# A nanobody against a bacterial four-helix bundle

An arginine stood out on the helical face of this bacterial four-helix bundle protein, a positive charge beside a stretch of mostly hydrophobic side chains. Every structure and binding outcome described here was computed, not measured.

Target sequence: MTLSIEVYRATSRFPVSERYGLTSQVRRAAVSVPSNIAEGFGREDTPDMLRFFRIARGSLFELRTQLLIARKLEFLPADDAPTELIEETDRVLQALIRSLQPDKPRPRHDKHPATTIELEVP

Starting nanobody: QVQLQESGGGTVQPGGSLKLSCSAAPETTFSILLQGWFRQAPGQEREFVAGIIWAIDSNYYADSVKGRFTISRDNAMNAVYLQMNSVKAEDTAVYYCAAILSSRDKFTEDDQIYWGQGTQVTVSS

Folding the sequences together gives this model.
Amino acid sequence: MTLSIEVYRATSRFPVSERYGLTSQVRRAAVSVPSNIAEGFGREDTPDMLRFFRIARGSLFELRTQLLIARKLEFLPADDAPTELIEETDRVLQALIRSLQPDKPRPRHDKHPATTIELEVP
Amino acid sequence: QVQLQESGGGTVQPGGSLKLSCSAAPETTFSILLQGWFRQAPGQEREFVAGIIWAIDSNYYADSVKGRFTISRDNAMNAVYLQMNSVKAEDTAVYYCAAILSSRDKFTEDDQIYWGQGTQVTVSS
């Protein structure tokens, strides 16, 4: 996995004192992203898929914030490579979540069948 | 601008095999974020089958097809393939190639899933 591999490489230079601190947290978040995506794709019903894709996105934001902290603490160079992979992954998750939400405006009048499509996250 | 071309659909007996292919325009090679397959049976909603996410370099499968279907990619051809083995009657559907593309325009606020025309797969005795 390219994102997780690059995060493990980036965190390999963290101080040993962070082994059970920031290093562990960053790596856990990095693994959680693909794991929750796999859980989402493994589900048959849309509400479960959406839930896992949103959890994956939450883990991705956690990862981004933790890498920002590491950069501010000077554990990382300012222009770390995983940033682009994080943003590409978020674009995938955003598109998947949008495609599964029933309340997206449509050009045709695929209206209000009952309460299912227009109300909320299915 | 972006075209997804499916091929390989047809009729197959239960337990048989079929291989689907999907190609994208060559100019989108660096912009492909996800490419894969969804399917839709009559009276059902479109469901995910298999896909590849480039940033993660991982293959994903719906639970209903794990162990029977294999997705693969050919970067030289900008193509993905779906090898369907041990097919069942419930695999009968229109199979759509799907891609999430990053437009070469620098700002794509609403990345969306692009769909092929679909190819029919029919599993019948």

Numbering runs sequentially along each chain, not by an antibody scheme. Each design was made by mutating the baseline, the best nanobody up to that point.

Initially, the binder's CDR1 loop lay against target Glu88, Arg91, Val92 and Leu96. CDR2 covered the target's N-terminus and the helix bearing Ile37 and Phe41, while CDR3 reached from target Arg91 toward Ser99.

## CDR2 and the target's Phe41 patch

Y60H replaced a binder tyrosine that rested on target Ile37, Ala38 and Phe41. Relative to the baseline, it was predicted to bind far worse. Histidine reached the same residues in a shifted pose, but its smaller, more polar ring probably suited this greasy patch less well.

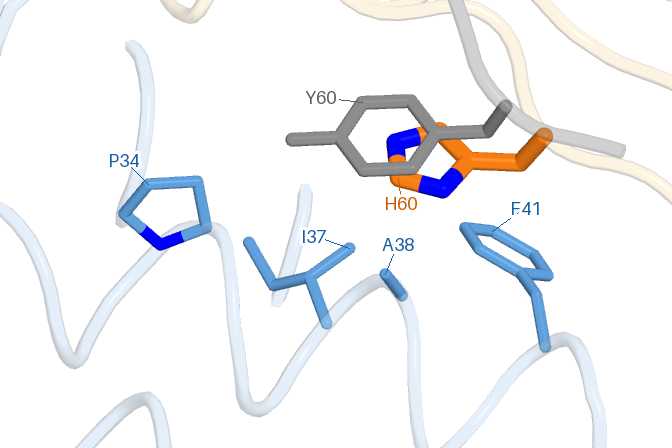
Y60H beside target Ile37, Ala38 and Phe41, with the old side chain gray, the new one orange and target residues blue. Dashes in these pictures mark polar contacts in a single prediction; the description keeps to bonds found in a majority of the models.

I56K/Y60K/S103F/I113V changed that tyrosine again, along with binder Ile56, which met target Pro34 and Thr89. Binder Ser103 had only grazed target Arg91, and binder Ile113 target Leu96 and Ser99. Once these mutations were introduced, the predicted interaction weakened sharply. No reliable pose emerged. Lysines on largely nonpolar surface were a plausible cause, though neither was tested alone.

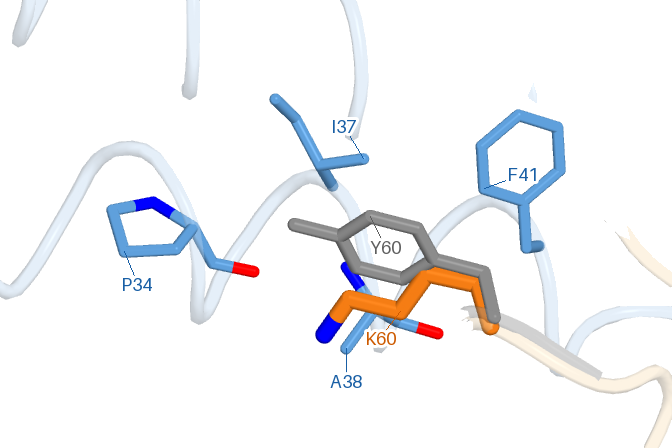
Y60K laid onto the baseline's pose, near target Ile37, Ala38 and Phe41.

## CDR3 along the target's Arg91 helix

In L34Q/D57S/S102D/D111L, binder Leu34 had touched target Val92 and Leu96, and binder Asp57 target Thr2. Binder Ser102 had hydrogen-bonded to target Arg91, while binder Asp111 made a salt bridge to it and a backbone hydrogen bond with target Arg98. The combination badly hurt predicted binding. The nanobody could not be placed with confidence, perhaps because it lost hydrophobic packing and a charge pair together.

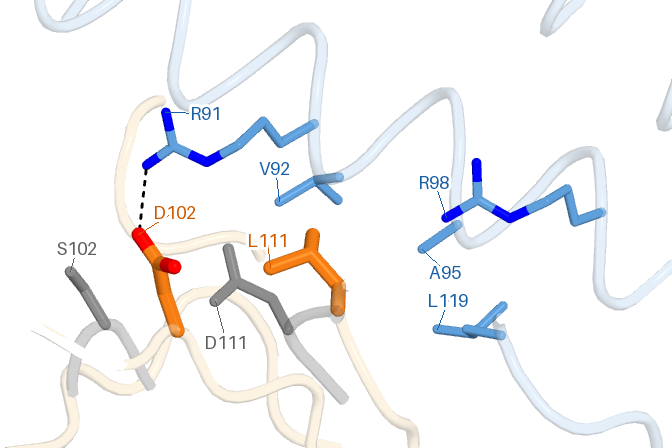
S102D/D111L with target Arg91, Ala95 and Arg98.

Q112I/I113L altered binder Gln112, which had no stable contact, and Ile113, which brushed target Leu96 and Ser99. The computed interface was better than the baseline's, and both mutations were carried forward. In a shifted pose, binder Ile112 skimmed target Ala95, Arg98 and Ser99, and binder Leu113 settled against that serine with a backbone hydrogen bond. Binder Phe38 gained target Leu100, although binder Leu33 left target Arg91. The pair probably seated CDR3 better along the helix.

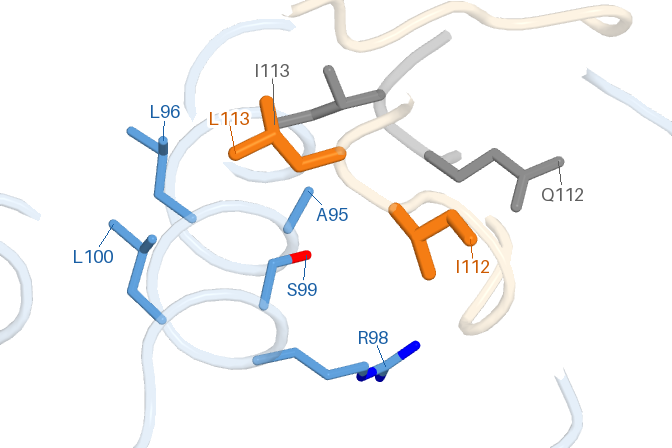
Q112I/I113L with target Ala95, Arg98, Ser99 and Leu100.

D111N neutralized the binder aspartate paired with target Arg91. Compared with the new baseline, it was expected to bind far worse. The asparagine lay against target Ala95, and binder Phe38 lost target Leu100. Because asparagine is nearly the same size as aspartate, the missing salt bridge was the likeliest explanation.

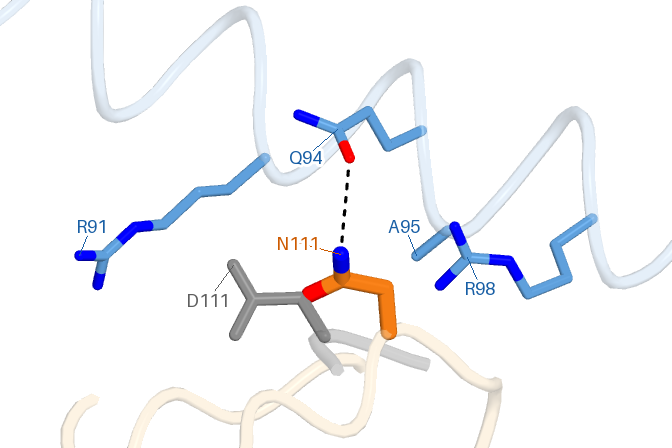
D111N near target Arg91, Ala95 and Arg98.

D111Q replaced the same salt-bridging aspartate with a longer amide. With it in place, the modelled interaction weakened. Glutamine touched target Arg91, Gln94 and Ala95, but the pose moved, costing the hydrogen bond to target Ser99 and binder Phe38's contact with target Leu100. Neutral packing apparently could not substitute for the charge.

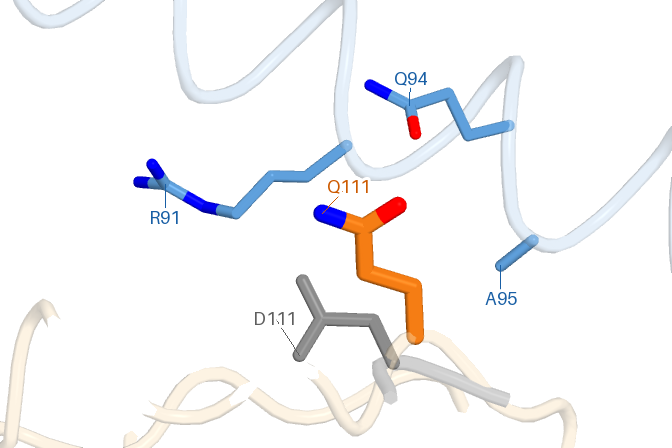
D111Q near target Arg91, Gln94 and Ala95.

F107K/L113D put charges at binder Phe107, which had no lasting contact, and Leu113, the partner of target Ser99. It did great harm to predicted binding. The new aspartate formed a salt bridge with target Arg106, but the nanobody shifted, its Ile100 losing target Val92 and Leu96 and its Phe38 losing target Leu100. The charge pair probably could not repay that lost packing.

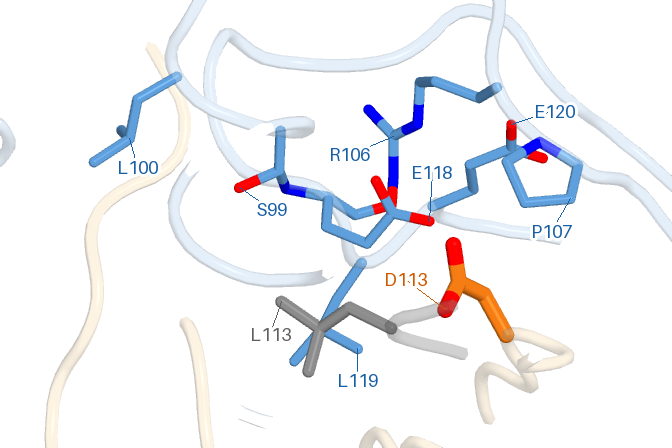
L113D with target Ser99, Leu100 and Arg106.

I112V/L113G shortened binder Ile112, which lightly touched target Ala95, Arg98 and Ser99, and removed the leucine side chain resting on that serine. The predicted interface was far poorer than the baseline's. No dependable pose was found. Glycine may have both removed packing and loosened the loop, though its effect was not isolated.

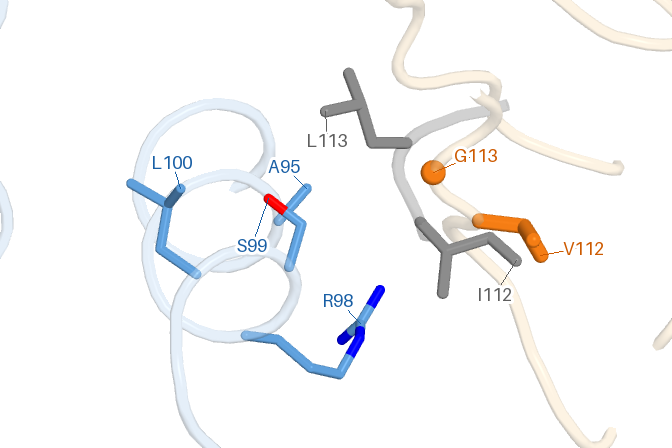
I112V/L113G with target Ala95, Arg98, Ser99 and Leu100.

## Around the rim of the site

L33K/S103G changed binder Leu33, which lay on target Glu88 and Val92, and binder Ser103, now without a steady partner. Relative to the baseline, predicted binding was about the same, and the pair was not kept. Lysine formed a salt bridge with target Glu88 but left Val92, while binder Ala55 and Trp115 picked up target Glu88 and Leu100, respectively. Gains and losses may have cancelled.

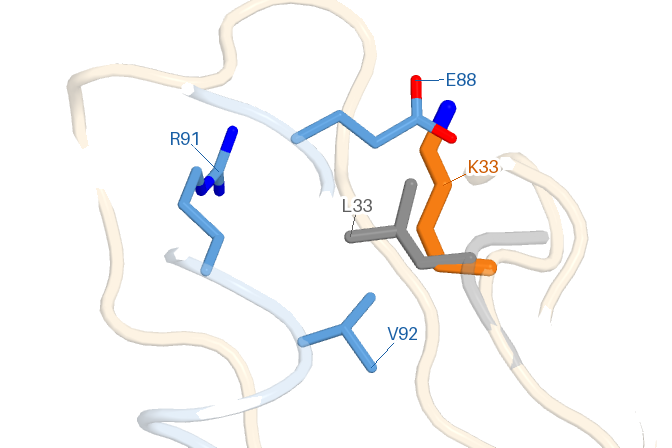
L33K beside target Glu88, Arg91 and Val92.

Y60R/R104V replaced the tyrosine covering target Ile37, Ala38 and Phe41, plus binder Arg104, which had no regular contact. Once the pair was introduced, the computed interaction weakened greatly. No trustworthy pose remained. As with lysine, a charge probably sat badly on this patch, although R104V could have contributed.

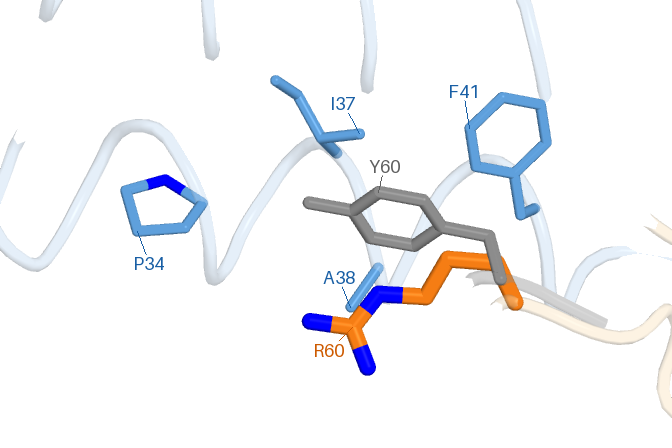
Y60R with target Ile37, Ala38 and Phe41.

L113D, this time alone, replaced the leucine held against target Ser99. It severely hurt predicted binding. The aspartate found no stable partner, the pose shifted, and binder Phe38, Ile56 and Ile100 lost target Leu100, Pro34 and Leu96, respectively. The damage therefore did not require F107K, and the leucine probably helped position the whole nanobody.

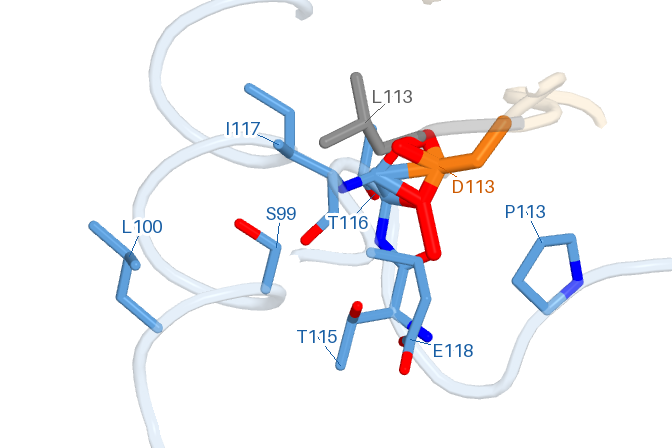
L113D with target Ser99 and Leu100.

## CDR1 and CDR2 across the hydrophobic face

In A55I/I56A/L101F/E109M, binder Ala55 had shared a backbone-to-backbone hydrogen bond with target Leu3, and binder Ile56 had touched target Pro34 and Thr89. Binder Leu101 had no steady contact, while binder Glu109 had a backbone hydrogen bond with target Arg98. The modelled interface was much worse than the baseline's. Both bonds vanished as the pose moved. Binder Ile55 met target Glu84, Leu85 and Glu88, binder Ala56 made a backbone hydrogen bond with target Thr2, and binder Ile53 lost target Ile37. Neither new CDR3 residue engaged the target. Redistributing bulk may have displaced CDR2, but no single mutation could be blamed.

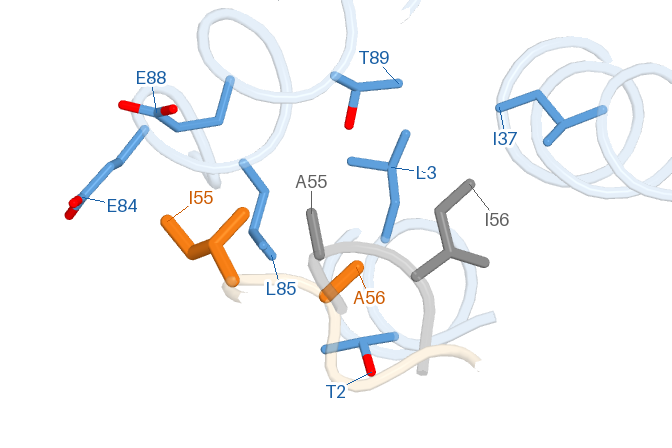
A55I/I56A among target Thr2, Leu3, Leu85 and Glu88.

L34F enlarged the binder leucine lying on target Val92 and Leu96. Relative to the baseline, it was predicted to bind better, and it was carried forward. Phenylalanine kept both partners, and binder Leu33 regained target Arg91. The broader ring probably covered this hydrophobic surface more fully.

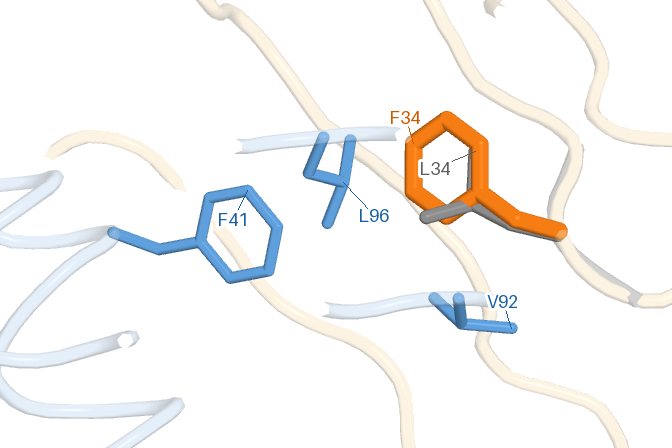
L34F with target Phe41, Val92 and Leu96.

I56L reshaped binder Ile56, which in this baseline rested only on target Thr89. With the mutation in place, the predicted interaction persisted essentially unaltered, and the baseline stayed. Leucine also reached target Leu3 and Pro34, so the added contacts brought no evident gain.

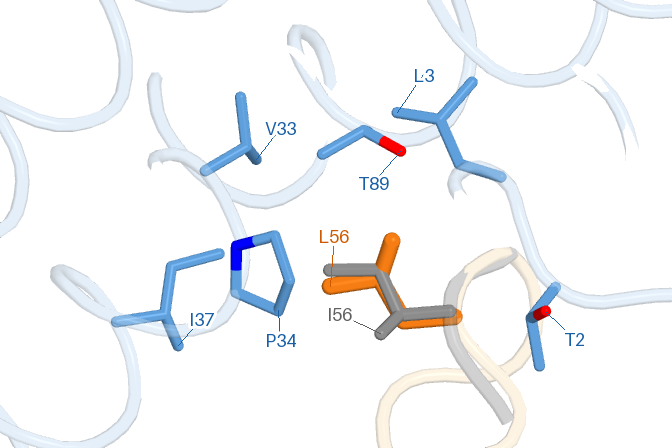
I56L with target Leu3, Pro34 and Thr89.

T28S/I56L/Y60F/E109P repeated that swap beside target Thr89, removed the hydroxyl from the tyrosine on the target's Phe41 patch, and changed binder Thr28 and Glu109, neither then in steady contact. The combination helped predicted binding and was kept. Binder Leu56 again touched target Leu3, Pro34 and Thr89, and binder Phe60 retained the tyrosine's partners. The serine and proline made no lasting contacts, but binder Asp110 gained a salt bridge with target Arg91. Proline may have oriented that neighboring aspartate, or phenylalanine may have suited the patch better. Only I56L had been tested alone, without clear effect.

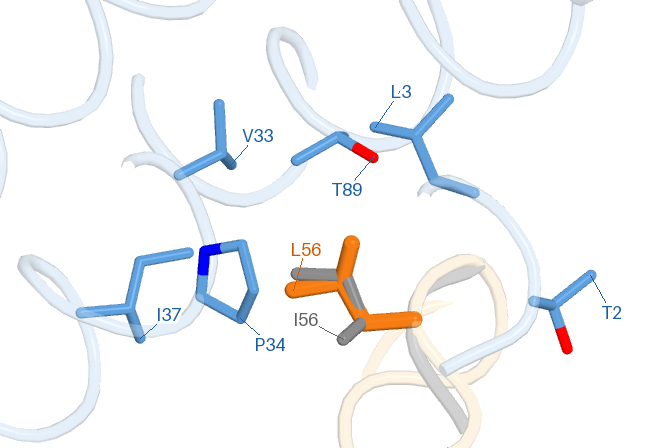
I56L with target Thr2, Leu3, Pro34 and Thr89.

## The whole interface

The best design carried T28S/L34F/I56L/Y60F/E109P/Q112I/I113L. It was predicted to bind far better than the starting nanobody, with a confidently modelled interface.

Final nanobody: QVQLQESGGGTVQPGGSLKLSCSAAPESTFSILFQGWFRQAPGQEREFVAGIIWALDSNFYADSVKGRFTISRDNAMNAVYLQMNSVKAEDTAVYYCAAILSSRDKFTPDDILYWGQGTQVTVSS

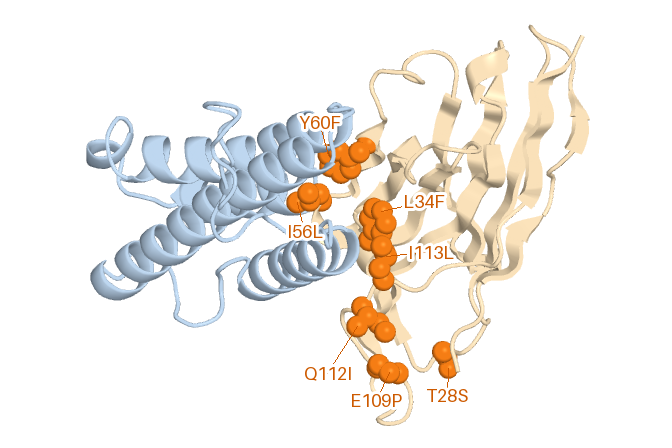
The final complex, with the target pale blue, the binder pale orange and side chains that differ from the start as orange spheres.

The predictions favored broad hydrophobic coverage. At binder position 34, phenylalanine outdid leucine over target Val92 and Leu96, which binder Ile100 also covered. Tyrosine or phenylalanine at binder position 60 suited target Ile37, Ala38 and Phe41. Isoleucine or leucine served at binder position 56, beside a small Ala55 whose backbone bonded to target Leu3.

In CDR3, they favored a negative charge at binder position 111 facing target Arg91, joined in the best design by binder Asp110, and the binder's Ile112 and Leu113 near target Ser99 and Leu100. They argued against neutral amides at binder position 111, aspartate at 113 and histidine at 60. On the weaker evidence of combined mutations, they also disfavored positive charge at binder positions 56 and 60, glycine at 113 and extra bulk at 55.